A glutamate on a loop of the bacterial arginine repressor offers a negative charge beside a largely nonpolar stretch of helices. This repressor is the target, and the starting design is a helical minibinder of 75 residues.

Target sequence: MPDKNQPARLEAIKKLLRETLISDQKTLVSLLKTQFGIETNQPVLSRDLRRLGVSKKEINQEMFYALPDLDIRIELIKQAIIEIKYNEALIVIKTHPGLAAFIGDYIDQETELDILGCLAGENIVFITCHSIKNIQKTYEMICQKLHFKKNAS

Starting binder sequence: SEYQEELIKELEELEKLFPNHPIGKQLREAIRKLKSGEKLTKEEKKKLTKSLVKVFFEYPEKAYKVFKVIKLLIQ

Here is the predicted structure of the unmutated complex.
Amino acid sequence: MPDKNQPARLEAIKKLLRETLISDQKTLVSLLKTQFGIETNQPVLSRDLRRLGVSKKEINQEMFYALPDLDIRIELIKQAIIEIKYNEALIVIKTHPGLAAFIGDYIDQETELDILGCLAGENIVFITCHSIKNIQKTYEMICQKLHFKKNAS
Amino acid sequence: SEYQEELIKELEELEKLFPNHPIGKQLREAIRKLKSGEKLTKEEKKKLTKSLVKVFFEYPEKAYKVFKVIKLLIQ
Repeated sequence: MPDKNQPARLEAIKKLLRETLISDQKTLVSLLKTQFGIETNQPVLSRDLRRLGVSKKEINQEMFYALPDLDIRIELIKQAIIEIKYNEALIVIKTHPGLAAFIGDYIDQETELDILGCLAGENIVFITCHSIKNIQKTYEMICQKLHFKKNAS
Repeated sequence: SEYQEELIKELEELEKLFPNHPIGKQLREAIRKLKSGEKLTKEEKKKLTKSLVKVFFEYPEKAYKVFKVIKLLIQ
């Protein structure tokens, strides 16, 4: 039978491991109970940790549980971008102030993109393509590389 | 406000992780201003955000904590 409580338990584990340095399962069981009201045990938790791909990483000579690399750069990208649009000539990324340079640098490192170059301001990135006849395809690839979910129009 | 209280809390936690880094001065200045009841200006938030992005890449082991502060600043 599927574990009906597993989705909520997995989300709680992810949150705890992102926010707190935890080195053993007893502590994790206790925190799930005290902070989330979730009852569990070490055998269930051991399976959950394997399902999440959790490993141990060394920090300051101690070993702590860590999620498989949630690429925190991807999370920052997702928070930085307000919108991505294009016309016949340019692709334009609007960002929160102070984050445009980060986005521009990320795009400059992508060798698979068919772009001529980009220019980042404080809250905007302009992107030019090698060829404008494929600008929609380049826009789609940029959205994919930046993990930007397009709205249906 | 709950936003400013959360921002102060996260700034204080982050400042403890960087006792000897130049970002510490910027964090302490932001904390002092917020605790006095003032708000950070758009320019102050932008400047701090830019500095935090540099720290985000410089210290991967602390990146999640840096990210949390950036997320609050851009709200």

All structures here are predicted, and the effect of each sequence change is deduced from a model's assessment of the interface, with nothing measured.

Initially, the binder's helix 3 forms salt bridges to that glutamate, E122, through K46 and K50, and also reaches the target's F102. Its helix 4 lies along the target's I72, E75, L76 and Q79. Each variant is compared with the baseline, the best design so far. Replacements always refer to the binder.

## Variant 1: a charge reversal

K50E, F56W and K71R together rank lower than the baseline. Binder position 50 loses its salt bridge and puts a like charge near the target's E122, a plausible cost. The binder's W56 adds contact with the target's F102, while its R71 only grazes Q79.

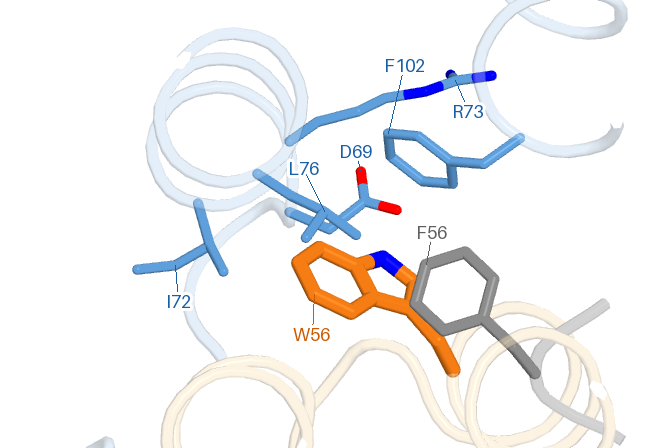
F56W near the target's I72, R73, L76 and F102, with the old side chain gray, the new one orange and target residues blue. Dashes in these pictures mark polar contacts in a single prediction; the description keeps to bonds found in a majority of the models.

## Variant 2: across helices 3 and 4

With F57Y, A63R, I70L and K71L, the design ranks lower. The binder's R63 gains contact with the target's I72, but Y57 lets go of the target's R73, and the binder's unchanged I74 loses the target's L99. No single cause stands out.

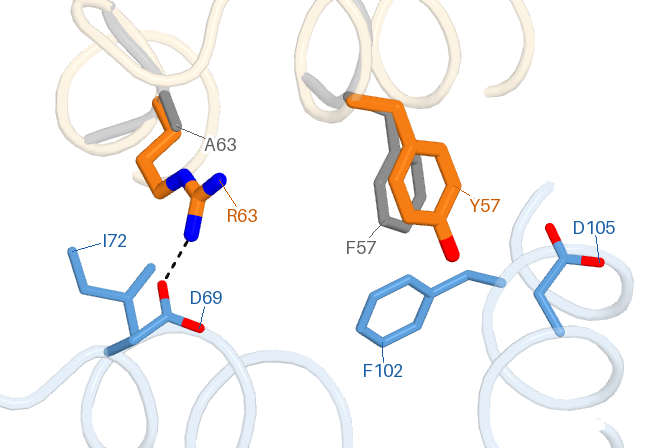
F57Y and A63R near the target's I72 and F102, with the old binder laid onto the new pose.

## Variant 3: the face of helix 4

Y64F, F67S, I70L and I74M rank far lower, and the model cannot place the binder reliably. In the baseline, the binder's F67 spans the target's I72, E75, L76 and Q79. A small, polar serine probably cannot cover that surface, though the other replacements may contribute.

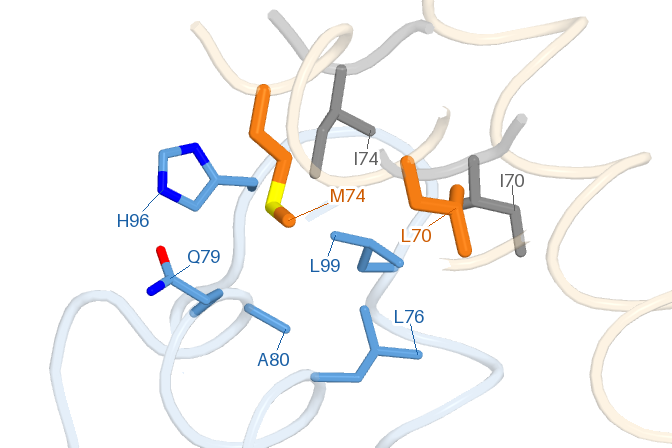
I74M and I70L near the target's L76, Q79, H96 and L99.

## Variant 4: two rings in, one out

The combination of K50Y, A63F and F67Q ranks far lower, leaving the pose uncertain. It removes both the binder's charge facing the target's E122 and its ring over I72 and L76. Either loss could matter.

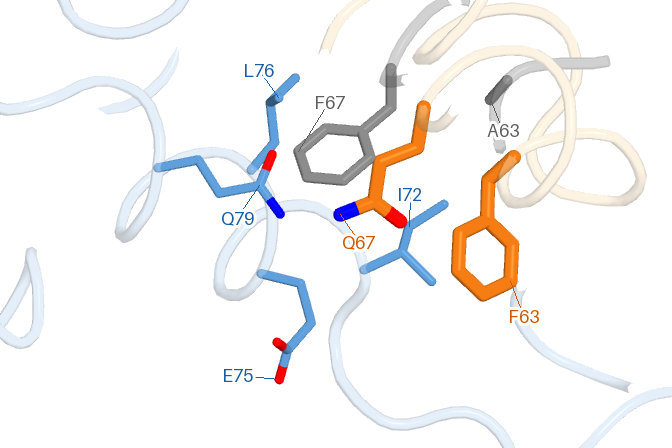
F67Q and A63F near the target's I72, E75, L76 and Q79.

## Variant 5: two lysines and a ring

K46A, F67Y and K71V rank higher, and all three enter the baseline. The binder's Y67 keeps the phenylalanine's contacts, with a hydroxyl that may suit the target's polar E75 and Q79. Its V71 still meets Q79, and its T49 gains the target's G98. The binder's A46 stays against the target's P97 and E122 without a salt bridge, so that bridge appears dispensable.

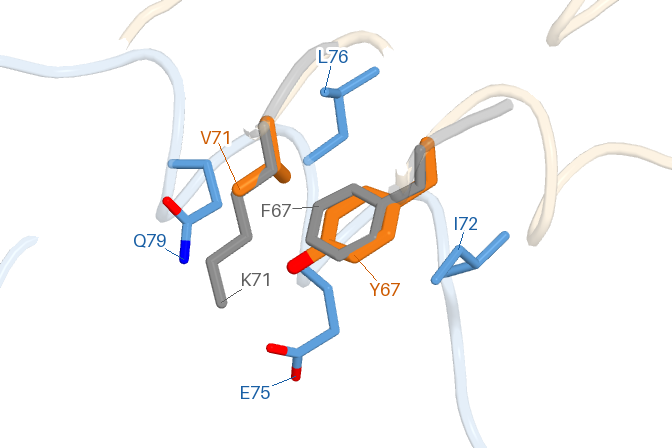
F67Y and K71V beside the target's I72, E75, L76 and Q79.

## Variant 6: positions 42, 70 and 71

K42P, I70M and V71A send the design far lower in rank. Binder position 42 loses the target's P97, position 70 keeps L76 but loses L99, and the short A71 no longer holds Q79. The binder's V53 also parts from the target's F102. Thinner packing is a likely cause, and proline may disturb helix 3.

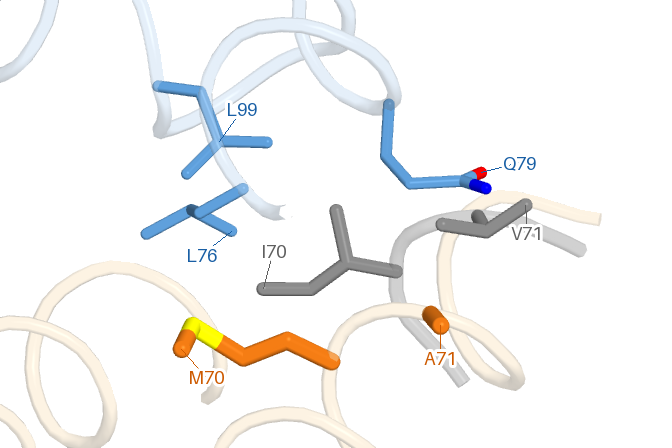
I70M and V71A near the target's L76, Q79 and L99.

## Variant 7: aromatic size

A variant carrying F56L, Y64W and Y67W ranks far lower. The tryptophans retain their predecessors' partners, but the binder's L56 keeps only the target's I72, losing R73 and L76. The pose shifts, and the binder's I70 also leaves the target's L76, suggesting a poorer fit around that leucine.

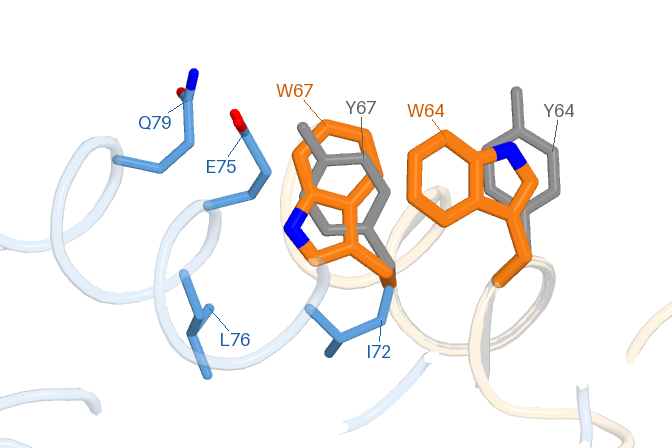
Y67W and Y64W near the target's I72, E75, L76 and Q79, with the old binder laid onto the new pose.

## Variant 8: positions 56, 64 and 74

F56R, Y64I and I74T rank far lower, with no dependable placement. Arginine at binder position 56 would bring a positive charge toward the target's R73. Threonine at 74 would offer less nonpolar surface where isoleucine meets the target's Q79, H96 and L99.

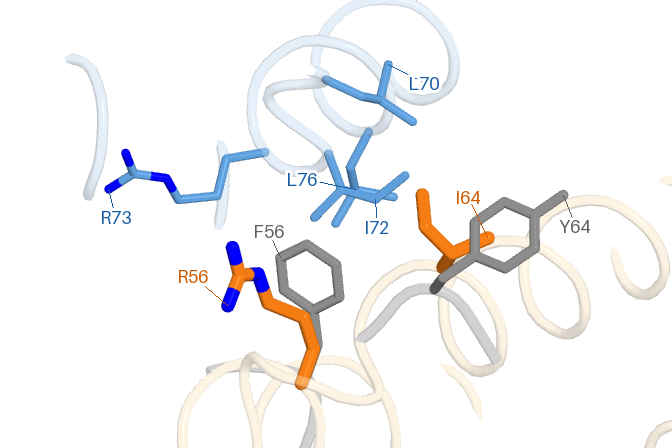
Y64I and F56R near the target's I72, R73 and L76, with the variant laid onto the earlier design's pose.

## Variant 9: two histidines and a lysine

E6K, F57H and Y64H rank higher and are carried forward. The binder's H57 retains the target's F102 while giving up R73, and its H64 retains I72. Its K6 has no stable partner on the target. Smaller, more polar rings are evidently tolerated here, but the contacts do not explain the gain.

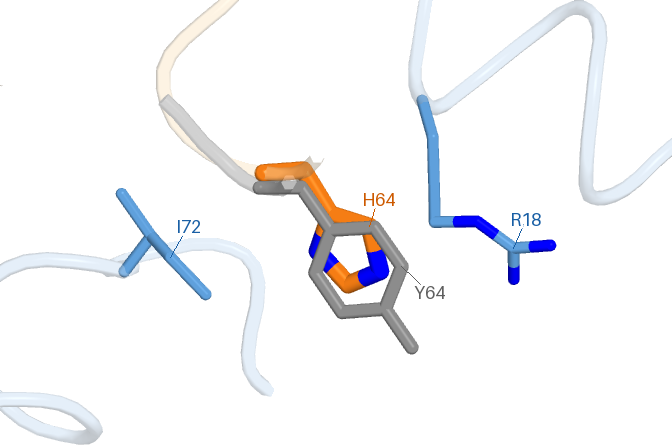
Y64H beside the target's R18 and I72.

## Variant 10: mostly larger side chains

Introducing F56Y, A63V, V71I and I74H ranks the design far lower, and its pose becomes unreliable. Histidine at binder position 74 would set a polar ring against the target's L99, while the other replacements add bulk near I72 and Q79. Polarity or crowding could be responsible.

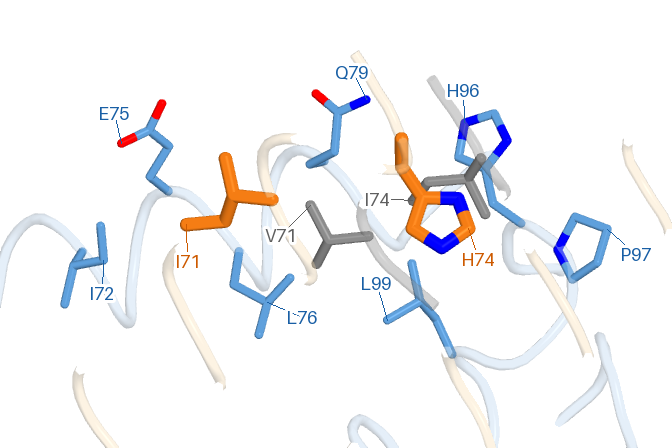
I74H and V71I near the target's L76, Q79, H96 and L99.

## Variant 11: positions 57, 63, 67 and 70

H57M, A63K, Y67T and I70L rank far lower, without a trustworthy pose. Like serine and glutamine before it, threonine removes the ring at binder position 67. The pattern suggests that the target's I72 and L76 favor broad aromatic cover, although no variant tests this alone.

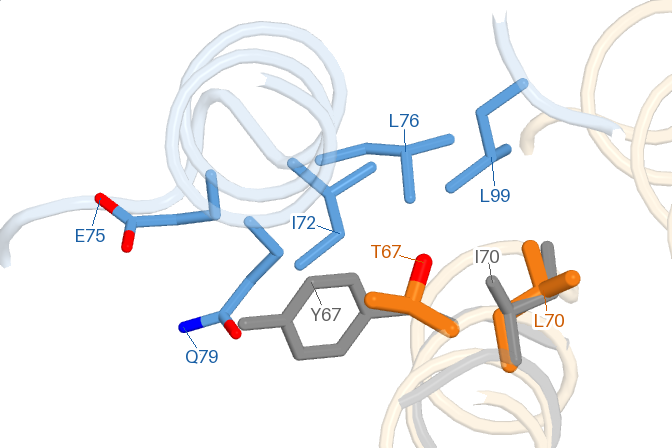
Y67T and I70L near the target's I72, L76, Q79 and L99, with the variant laid onto the earlier design's pose.

## Variant 12: three aromatics

With K50Y, V53F and A63F, the design ranks far lower and finds no convincing position. Tyrosine cannot form the lysine's salt bridge to the target's E122, and the phenylalanines may overfill spaces beside the target's F102 and I72.

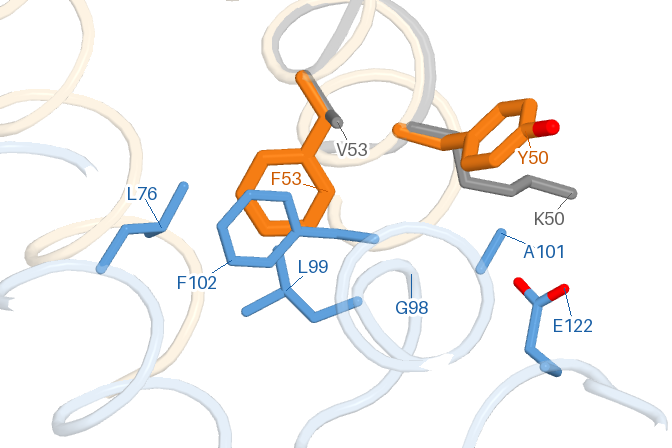
V53F and K50Y near the target's G98, F102 and E122, with the variant laid onto the earlier design's pose.

## Variant 13: helices 1, 3 and 4

E13F, K50R, K65P and K68I rank higher, and all four join the baseline. Binder positions 13, 65 and 68 previously held charged residues with no lasting target contact. Now, in a shifted pose, F13 meets the target's L21, I59 and F64, P65 meets L21 and I59, and I68 lies against E19, T20 and L21.

The binder's R50 preserves the salt bridge to E122. Its K6 now hydrogen bonds to the target's T20 and the backbone of E19, and its L17 reaches the target's I59. Covering this additional hydrophobic patch probably drives the gain, though the credit cannot be divided.

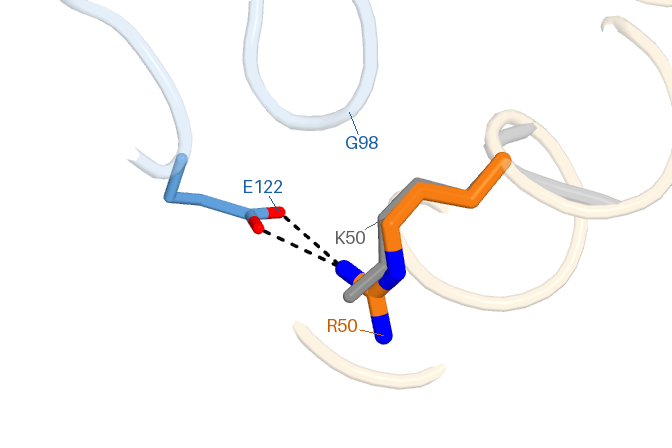
K50R beside the target's G98 and E122, with the old binder laid onto the new pose.

## Variant 14: moving charges

K6Y, L17K, R50Q and E61D rank far lower. The binder's Y6 loses the hydrogen bonds to the target's E19 and T20, its K17 leaves I59 and N60, and its Q50 loses the E122 salt bridge. As the pose shifts, the binder's F13 also comes off its patch, so both ends of the interface suffer.

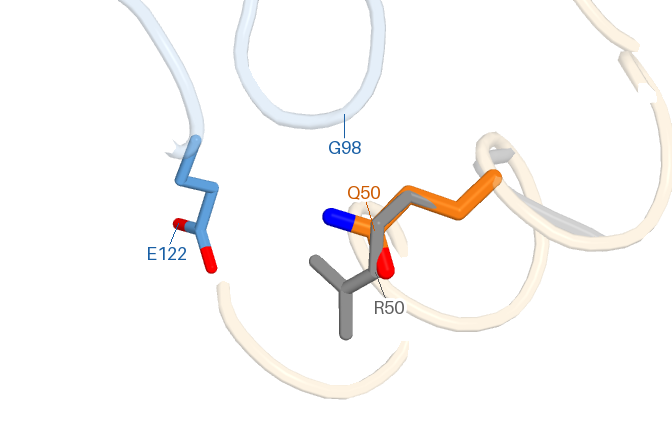
R50Q near the target's G98 and E122, with the old binder laid onto the new pose.

## Variant 15: two smaller, one larger

The set F13I, A46G and F56W ranks far lower. The binder's I13 merely brushes the target's L21 and misses I59 and F64, suggesting that the ring's reach matters. Its G46 loosens contact with the target's P97. Its W56 gains no partner, and neighboring H57 loses the target's F102.

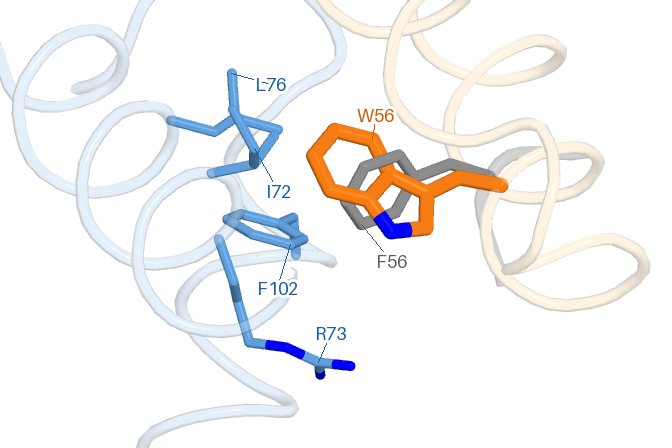
F56W near the target's I72, R73, L76 and F102.

## Variant 16: along helix 3

A46W, R50A and F56W rank far lower. In a shifted pose, the binder's W46 reaches the target's Q79, A80, H96 and L99, but A50 loses E122, and W56 trades I72 and L76 for F102. The binder's K6 exchanges its hydrogen bonds for a salt bridge to the target's E19. The new contacts apparently fail to offset those displaced.

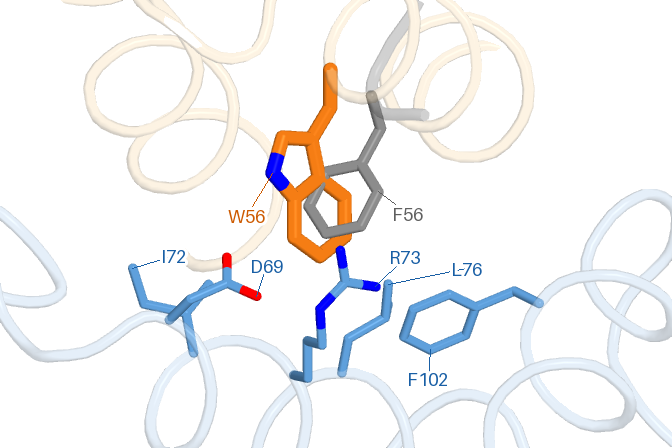
F56W near the target's I72, R73, L76 and F102.

## Variant 17: serine, methionine and isoleucine

A46S, R50M and E61I place the design far lower in rank. The binder's S46 hydrogen bonds to the target's E122 and the backbone of G98, and its I61 settles against the target's K57. However, M50 loses the salt bridge, the binder's K6 loses its hydrogen bonds, and its F13 leaves the target's I59. Those losses seem to outweigh the additions.

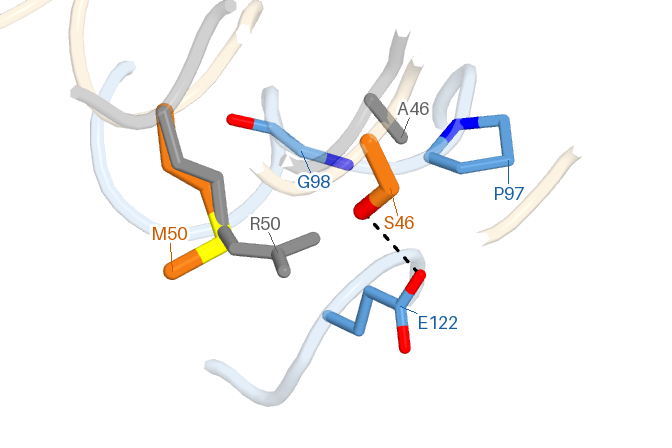
A46S and R50M near the target's P97, G98 and E122.

## Variant 18: positions 16, 17, 61 and 74

K16N, L17F, E61R and I74A rank far lower. The binder's F17 loses the leucine's contacts with the target's I59 and N60, while its A74 keeps H96 but misses Q79 and L99. The pose shifts, detaching the binder's K6 and pulling its F13 from the target's L21. Poorer packing in both regions is a likely explanation.

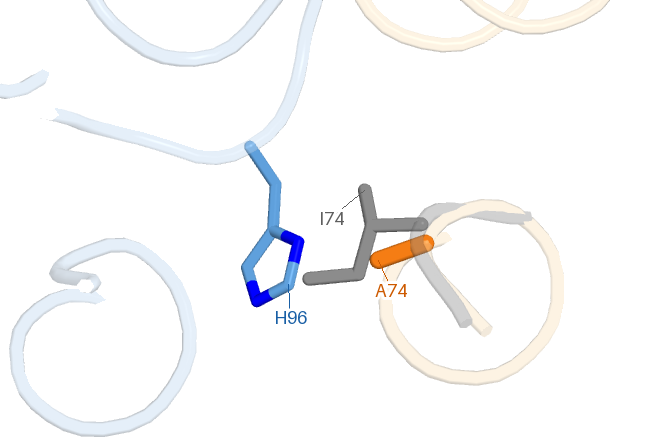
I74A beside the target's H96, with the old binder laid onto the new pose.

## What the predictions favor

The best design is variant 13, which also carries the replacements from variants 5 and 9. It ranks far higher than the start and has a confidently predicted interface.

Final binder sequence: SEYQEKLIKELEFLEKLFPNHPIGKQLREAIRKLKSGEKLTKEEKAKLTRSLVKVFHEYPEKAHPVYIVIVLLIQ

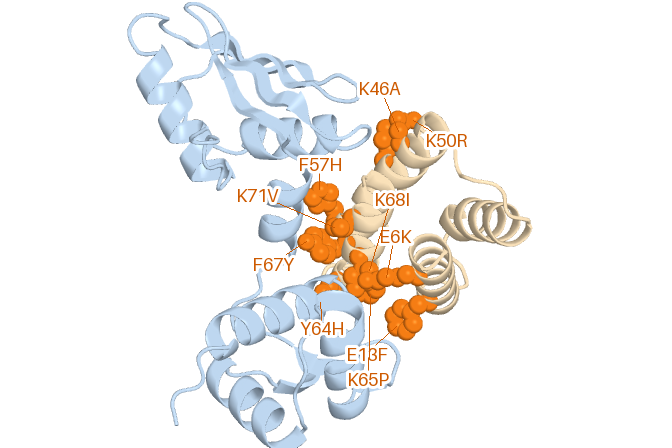
The final complex, with the target pale blue, the binder pale orange and side chains that differ from the start as orange spheres.

Because replacements come in groups, each preference is an inference. The predictions favor aromatic cover over the target's I72 and L76, supplied by the binder's F56 and Y67. Branched nonpolar residues suit binder positions 70, 71 and 74, along the target's L76, Q79 and L99. The compact V53 and H57 suit the target's F102, and alanine suffices at binder position 46 beside P97. Lysine or arginine is favored at binder position 50, opposite E122.

The predictions also favor covering the target's L21, I59 and F64 with nonpolar side chains, here the binder's F13, L17, P65 and I68. Nearby, the binder's K6 hydrogen bonds to the target's E19 backbone and T20, and its H64 to the backbone of the target's L17 and R18.

The changes to avoid, on this computed evidence, are losing the positive charge at binder position 50, removing the ring at 13 or 67, replacing F56 or I74, and adding bulk at 63.